Mutating a minibinder against a bacterial thioesterase-like protein

The target was a bacterial thioesterase-like protein, or possibly one domain of it: MSLAPYECQVLAAWLDYNGHMNVASYLKVFDVATDHVFAQLGIGPEYVEEAKSSLFAVEQHLVYDRELREGDKVAVRASMLEVTDKKLHIIMTMHNLDGAYQAASCEHLFIHVDMVTRRAVSWGSDVQTRLRSYVEPLVDNALKSRINRAIQVQR

The starting design was a 70-residue minibinder: GEIKLVAIELYESGDENTLAVFFEYELNGRKTVSVIKFFLPGLDEDEIDEEAIEKLEKYAKKRIEKILKR

In silico complex, binder last:
Amino acid sequence: MSLAPYECQVLAAWLDYNGHMNVASYLKVFDVATDHVFAQLGIGPEYVEEAKSSLFAVEQHLVYDRELREGDKVAVRASMLEVTDKKLHIIMTMHNLDGAYQAASCEHLFIHVDMVTRRAVSWGSDVQTRLRSYVEPLVDNALKSRINRAIQVQR
Amino acid sequence: GEIKLVAIELYESGDENTLAVFFEYELNGRKTVSVIKFFLPGLDEDEIDEEAIEKLEKYAKKRIEKILKR
């Protein structure tokens, strides 16, 4: 399965005094894109309410490639790298659609948490099977070189 | 290419305290920011002492050092 990108436009409020998108705003856009991804995976707000379980980001590794400026059209694409019994490993890339370049990447590790016990909890089997259907081999060598090997070892 | 601690944030997310440790460094010529988060259930913000934070910071730095050895 593939994930549809999150699209937005760079707002004036996201800029530093040089007219470029500031560091905090890159993370904010990736966080919003995460909500978009979780909705598509069926693990968004309805899932949280029904399953009493949610996803918490435990690691984020953001790499800055090129600046973004006000009004730039942005797409954030996500690839599911791995689904374990309790975790999701996702790489996202932020693209300037007007300039046709990658502006940043962010590797995420999420943990599935039972909201009553506050502990890591395994997926239900049907949910895990659905999530695994989104896993695809990453073929972009430049993006592969950024993936945190230590995250994979912690399985 | 040195790993620089740039921020430590302690905040509530839902009913749970979160410690987020931010590092800045260079990876293959690119500026990189890494955030390592620790969820500290059952503790109020006032109950998390400096010694515990220091240990978690050291742990987080070791994770980043592994990335750089790739």

Every structure here is a model, and every gain, loss or tie is a computed estimate, not a measurement.

The binder's third strand paired with a target strand, its K31, V33, V35 and K37 making backbone hydrogen bonds to target Y64, L62, Q60 and V58, respectively. Binder F39 rested on target F56 and V58, and the end of the binder's helix lay against target N148 and R149. Salt bridges joined binder D15 and E16 to target R118, binder R30 to target D65, and binder R63 to target E59.

Each trial was compared with the parent sequence, meaning the best design up to then. Mutations always refer to the binder, and target residues are labelled as such.

Trial 1. D15->E/R30->M/V35->Y/R63->T was predicted to destabilize the complex severely. The variant could not be placed reliably on the target. Replacing both arginines removed the charges that had paired with target D65 and E59, a plausible cost, although the longer acid at 15 and the bulky ring in the pairing strand could also have contributed.

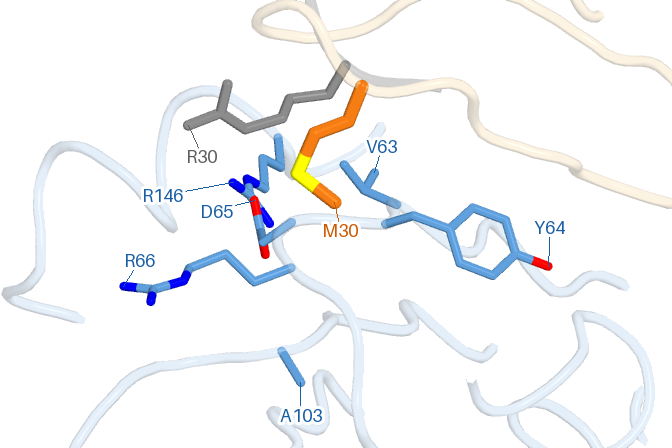
R30->M overlaid on the earlier pose near target V63, D65 and R146, with the old side chain gray, the new one orange and target residues blue. Only one of the repeated predictions is pictured each time, with dashes for its possible hydrogen bonds; a bond that most other predictions lack is treated as absent in the text.

Trial 2. With V33->I/R70->F, computed binding fell sharply, and no dependable pose emerged. V33 had leaned on target Y64, where an extra methyl group might crowd the strands. R70 had hydrogen bonded to the backbone of target I147, which a phenylalanine side chain cannot do.

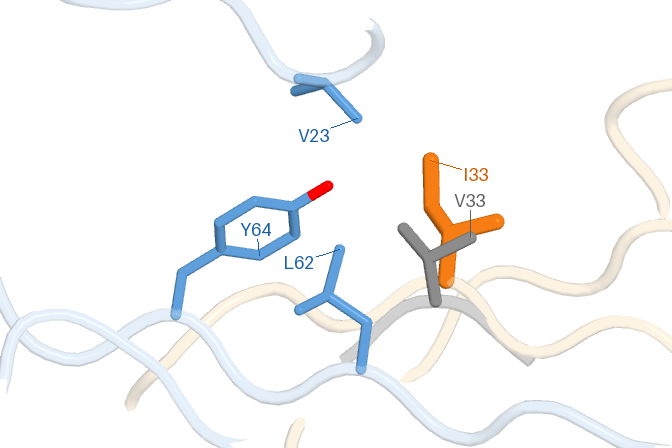
V33->I overlaid on the earlier pose, with target V23, L62 and Y64.

Trial 3. I36->V/K37->D underperformed in silico. The shorter V36 only grazed target V58 and E59, whereas isoleucine had sat against the latter. D37 kept the backbone bond to target V58 and reached target A57, but binder T32 and F39 lost contact with target V63 and V58, respectively. Thinner packing, or a new acid near target E59, may have outweighed small gains elsewhere.

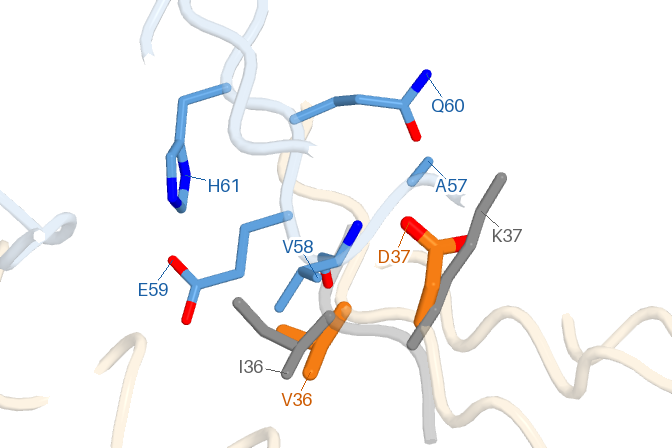
K37->D and I36->V beside target A57, V58 and E59.

Trial 4. The predicted effect of K31->I/T32->Y/V33->N/K66->W was strongly negative, leaving the binding mode unresolved. Three consecutive strand residues facing target L62, V63 and Y64 changed together, and asparagine's weak preference for strands may have loosened the pairing. K66, in the helix, had made no steady target contact.

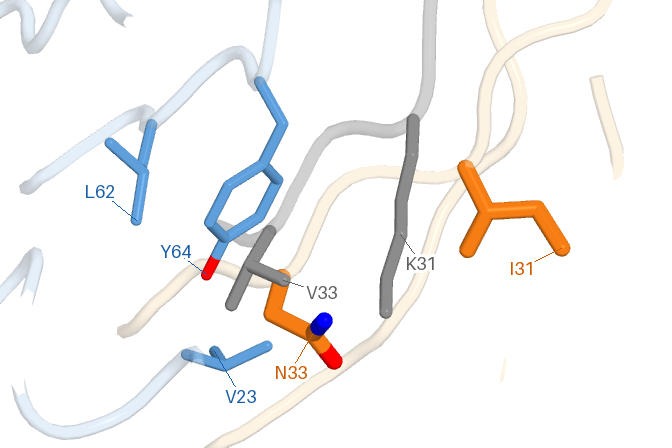
V33->N and K31->I overlaid on the earlier pose, with target V23, L62 and Y64.

Trial 5. D15->Y/E16->D/I36->A/R63->L underperformed badly in silico and yielded no trustworthy pose. The mutations removed one acid and shortened the other beside target R118, while stripping both a packing partner and a countercharge from target E59. Disturbing both sites at once may have been too much.

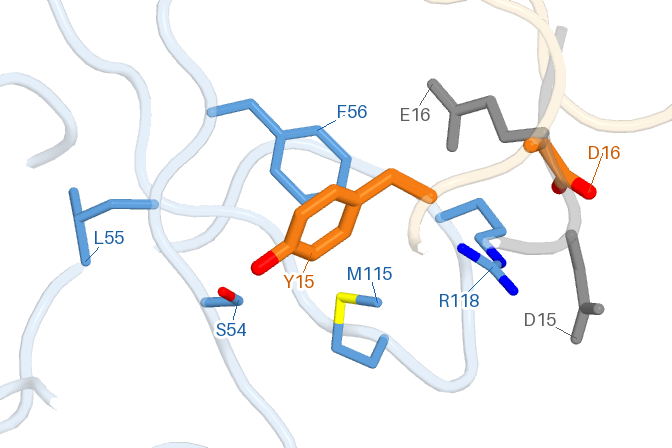
D15->Y and E16->D overlaid on the earlier pose, near target F56, M115 and R118.

Trial 6. G14->L/E16->I/T32->V/I36->Y was predicted to stabilize the complex and became the parent sequence. Where glycine had offered no steady contact, L14 covered target F56 and M115. I16 exchanged a salt bridge for packing against target F56 and R118. Y36 hydrogen bonded to target E59 and extended to target H61, though binder R63 no longer nestled against that glutamate. V32 only brushed target L62 and V63. Burying the nonpolar patch around target F56 is an attractive explanation, but the four mutations share the credit.

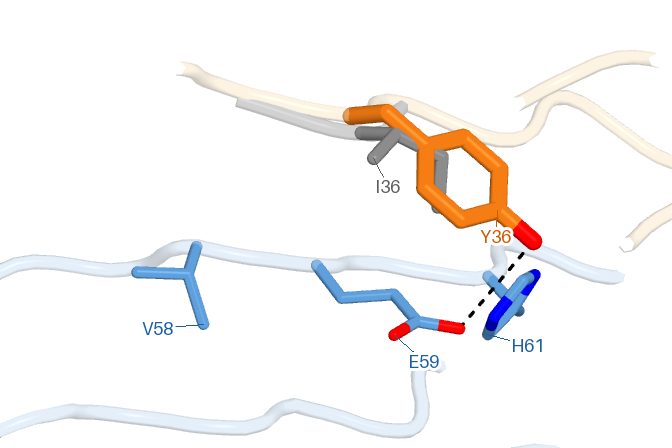
I36->Y with target V58, E59 and H61.

Trial 7. For I16->V/V32->E/S34->A/Y36->S, computed binding dropped steeply. The binder shifted, and V16, A34 and S36 held no steady contacts, so the hydrogen bonds to target H61 and E59 were gone. E32 only skimmed target V63, while binder L14 left target M115 and binder I67 left target N148. The smaller side chains probably could not span the gap to the target.

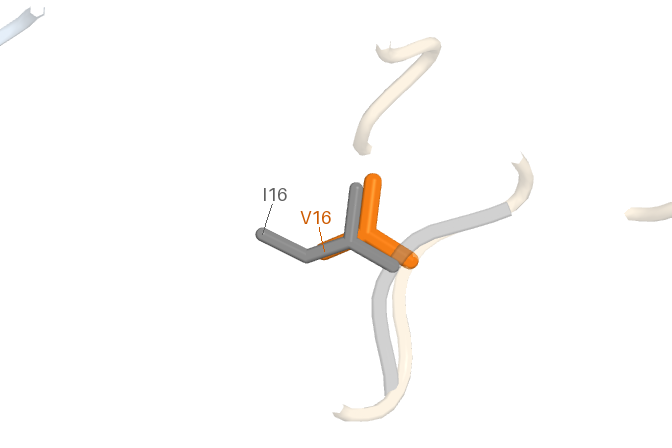
I16->V with the old binder overlaid on the new pose, and no target residue near enough to draw.

Trial 8. I16->N/V32->I had a negative predicted effect. N16 hydrogen bonded to target R118 but gave up target F56, while I32 made fuller contact with target V63. Since contacts were otherwise gained, the result suggests that covering the aromatic ring was worth more than a polar bond to the arginine.

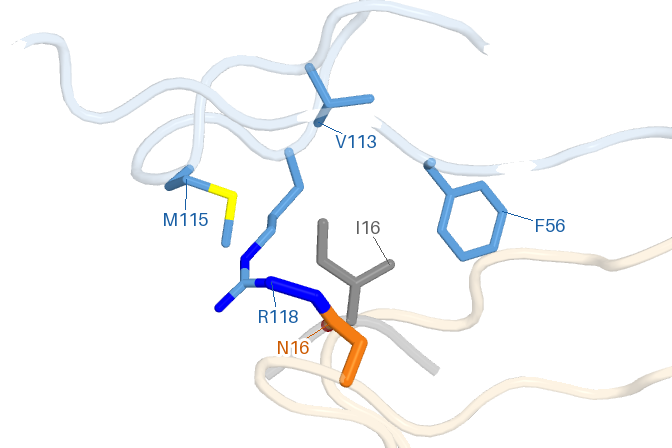
I16->N among target F56, V113, M115 and R118.

Trial 9. K31->V/I67->K left computed binding essentially unchanged, and the parent sequence was kept. V31 preserved both the backbone bond and the packing with target Y64, and K67 lay against target N148 as isoleucine had. Neither contact appeared to depend much on charge.

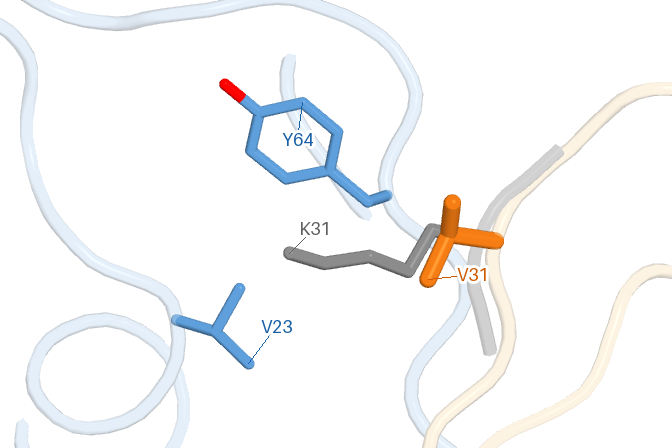
K31->V beside target V23 and Y64.

Trial 10. D15->W/S34->Y/V35->R/G42->A was predicted to be heavily destabilizing, with no convincing placement of the binder. S34 had hydrogen bonded to target H61 and V35 had paired with target Q60, so two large side chains here may have obstructed the strand. D15 now used its backbone to bond to target R118, and altering it or G42, which had no steady contact, could have reshaped the loops.

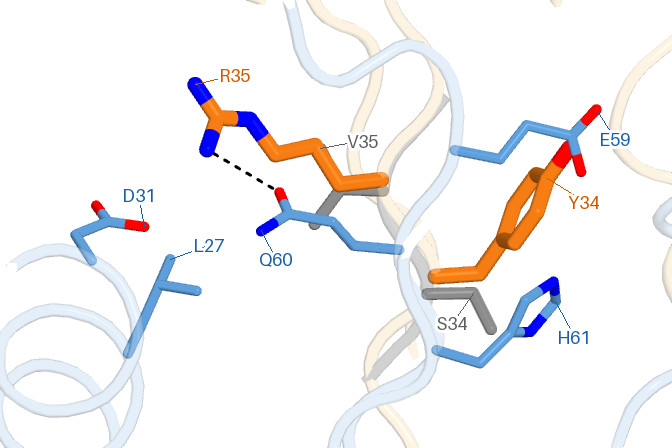
V35->R and S34->Y near target L27, D31, Q60 and H61.

Trial 11. D15->G/R30->N/V35->Y/F39->Y fell far below the parent sequence in silico. Its position on the target was uncertain. As in trial 1, it gave up the salt bridge to target D65 and put tyrosine opposite target Q60. It also added a hydroxyl to the ring that had occupied the nonpolar surface of target F56 and V58.

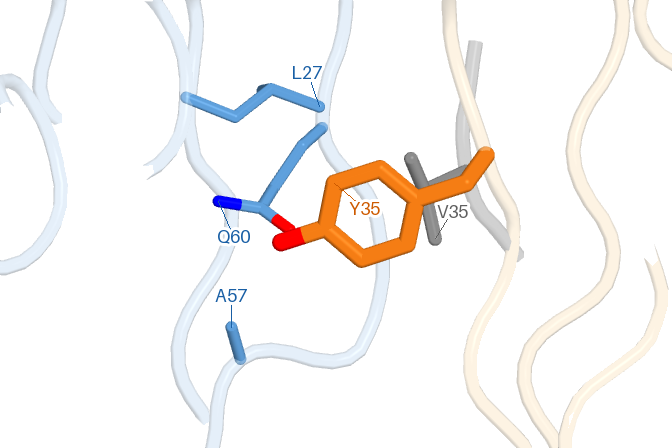
V35->Y overlaid on the earlier pose, with target L27, A57 and Q60.

Trial 12. Computed binding went down with V33->T/S34->Q/V35->I/R70->W. T33 added a hydrogen bond to target Y64, Q34 bonded to the backbone of target Q60 in place of target H61, and I35 reached target L27. W70 stayed against target R149 without the like-charge repulsion. Binder Y36 did lose its contact with target H61, but the contacts looked richer overall and do not explain the decline.

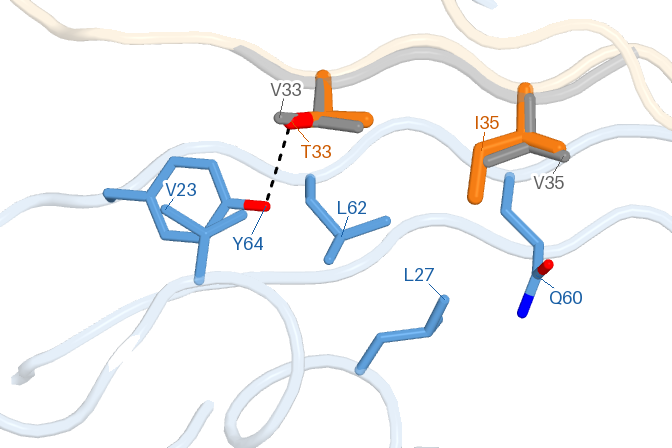
V33->T and V35->I with target L27, Q60, L62 and Y64.

Trial 13. K31->W/V32->W/F39->W/I67->Y had a large negative predicted effect. W31 kept its backbone bond but no longer rested on target Y64. W32 spread across target H61, V63 and R146, W39 traded target V58 for I111 and V113, and Y67 moved from target N148 to R149 and A150. The bigger rings touched more of the target, but may have kept the strands from seating well.

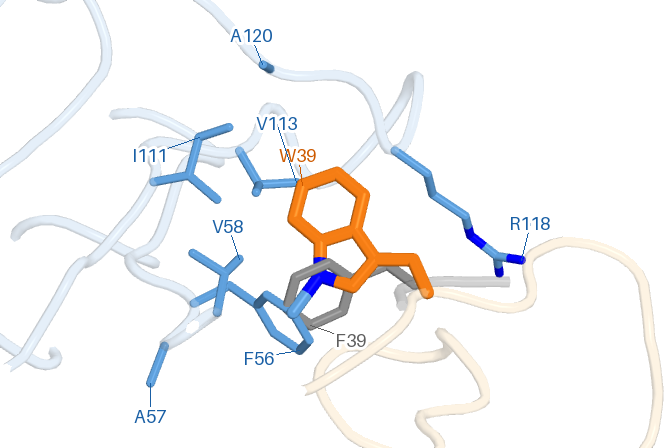
F39->W among target F56, V58, I111 and V113.

Trial 14. V33->I/S34->G was predicted to destabilize the complex greatly, and the model settled on no reliable pose. Glycine removed the hydroxyl that had bonded to target H61 and probably made the strand floppier. I33 had also featured in trial 2, which casts suspicion on it, though it was never tested alone.

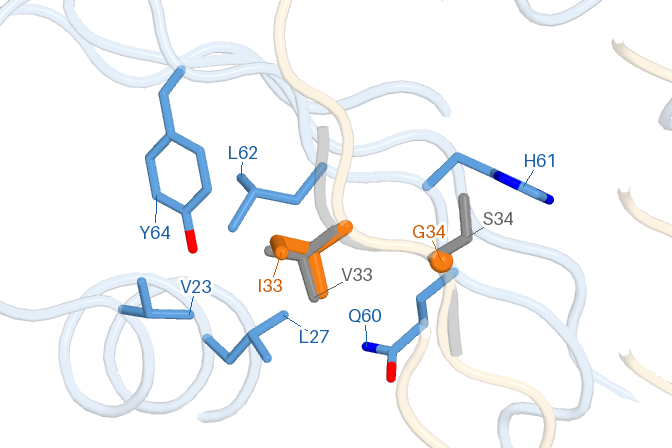
V33->I and S34->G opposite target H61, L62 and Y64.

Trial 15. L14->I/V35->L underperformed the parent sequence in silico. L35 kept the backbone bond to target Q60 and added side-chain contact there. I14 made a backbone hydrogen bond to target R118 but abandoned target F56 and M115. As in trial 8, uncovering that patch was a likely cost, and here a mere change in branching accompanied it.

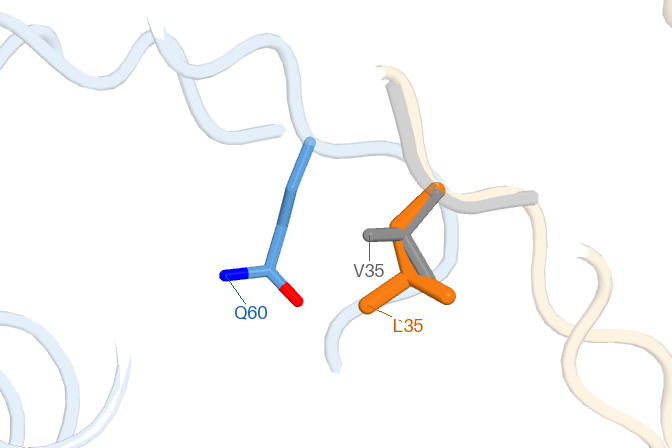
V35->L next to target Q60.

Trial 16. With K31->W/V35->N/F39->Y/R70->D, computed binding went down dramatically, and the pose was left in doubt. An acid at 70 might have complemented target R149, but any benefit was hidden. Bulk beside target Y64, a poor strand former opposite target Q60 and a hydroxyl near target F56 were all possible liabilities.

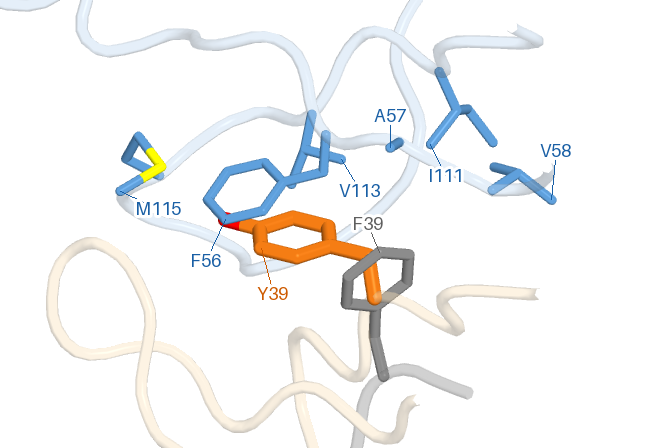
F39->Y surrounded by target F56, V58, I111 and V113.

Trial 17. The predicted effect of V32->D/V35->S/F39->Y/R70->N was again very negative, with no credible docking. Two valines that suit a strand gave way to small polar residues, possibly weakening the edge that paired with the target. Y39 and the loss of R70 beside target R149 could not be judged separately.

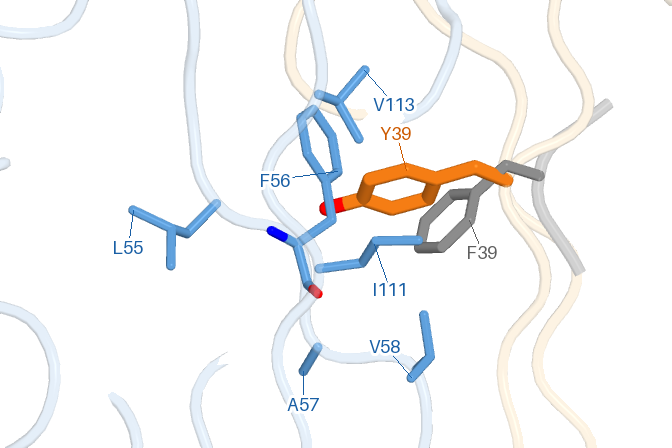
F39->Y overlaid on the earlier pose, near target F56, V58 and I111.

Trial 18. F22->I/K31->L/P41->E/I67->T was about neutral in silico and was not carried forward. L31 kept both interactions with target Y64. I22 lost a faint contact with target L27, and T67 only grazed target N148 and A150. E41 touched target R118 as proline had, without forming a salt bridge, and binder F39 gained target V113. These positions seemed fairly forgiving.

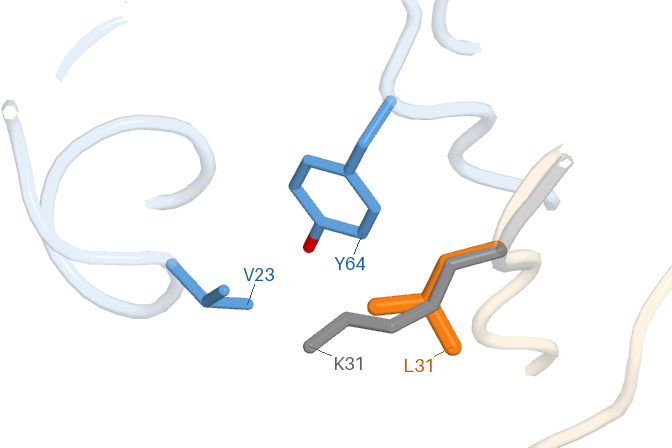
K31->L beside target V23 and Y64.

Trial 19. S13->K/K37->N outperformed the parent sequence in silico and replaced it. Serine had scarcely reached target F56, whereas K13 lay against it, presumably using its long aliphatic stem. N37 kept the backbone bond to target V58 and added contact with target A57, including a hydrogen bond to its backbone. The amide can donate such a bond, unlike the charged aspartate of trial 3. Binder F22 and F39 also gained contact with target L27 and I111, respectively. Neither mutation was tested alone.

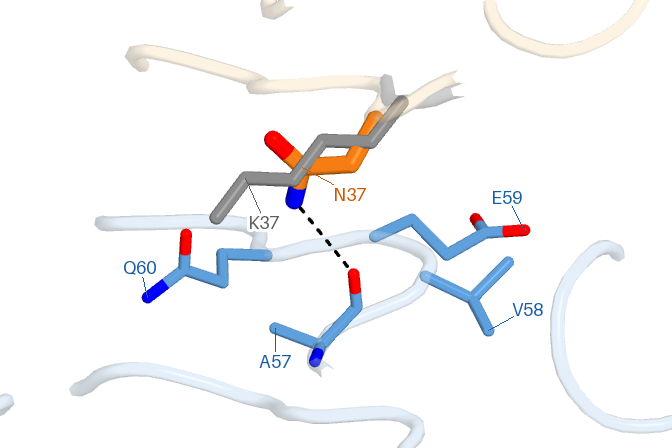
K37->N with target A57, V58, E59 and Q60.

The best design overall came from trial 19 and carried S13->K/G14->L/E16->I/T32->V/I36->Y/K37->N. It had a confidently modelled interface and far better computed binding than the start.

Its sequence was: GEIKLVAIELYEKLDINTLAVFFEYELNGRKVVSVYNFFLPGLDEDEIDEEAIEKLEKYAKKRIEKILKR

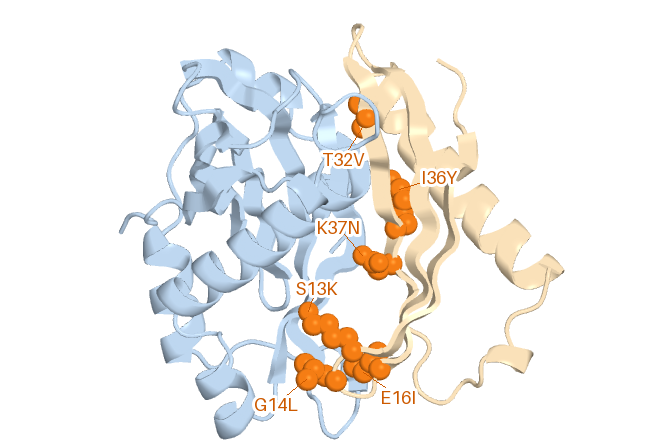
The whole final complex, with the target pale blue, the binder pale orange and side chains that differ from the start as orange spheres.

For this target, the predictions favored an intact strand pairing, with binder positions 31, 33, 35 and 37 bonded to the backbone from target Y64 to V58. They also favored nonpolar cover over target F56 and its neighbors, supplied by binder L14, I16, F39 and the stem of K13. Along the binder strand, the preferred set was valine at 33 and 35, serine at 34 for target H61, tyrosine at 36 against target E59 and H61, and asparagine at 37 for the backbone of target A57. Binder R30 and R63 kept their salt bridges to target D65 and E59, while positions 31 and 67 tolerated several moderately sized side chains.

The predictions disfavored uncovering target F56, even in exchange for a hydrogen bond to target R118, and loading the strand with tryptophans or residues that form strands poorly. Every variant that changed binder D15, V33, S34, V35, F39 or R70 underperformed in silico, but always alongside other mutations, so these are cautions about combinations more than rules for single positions.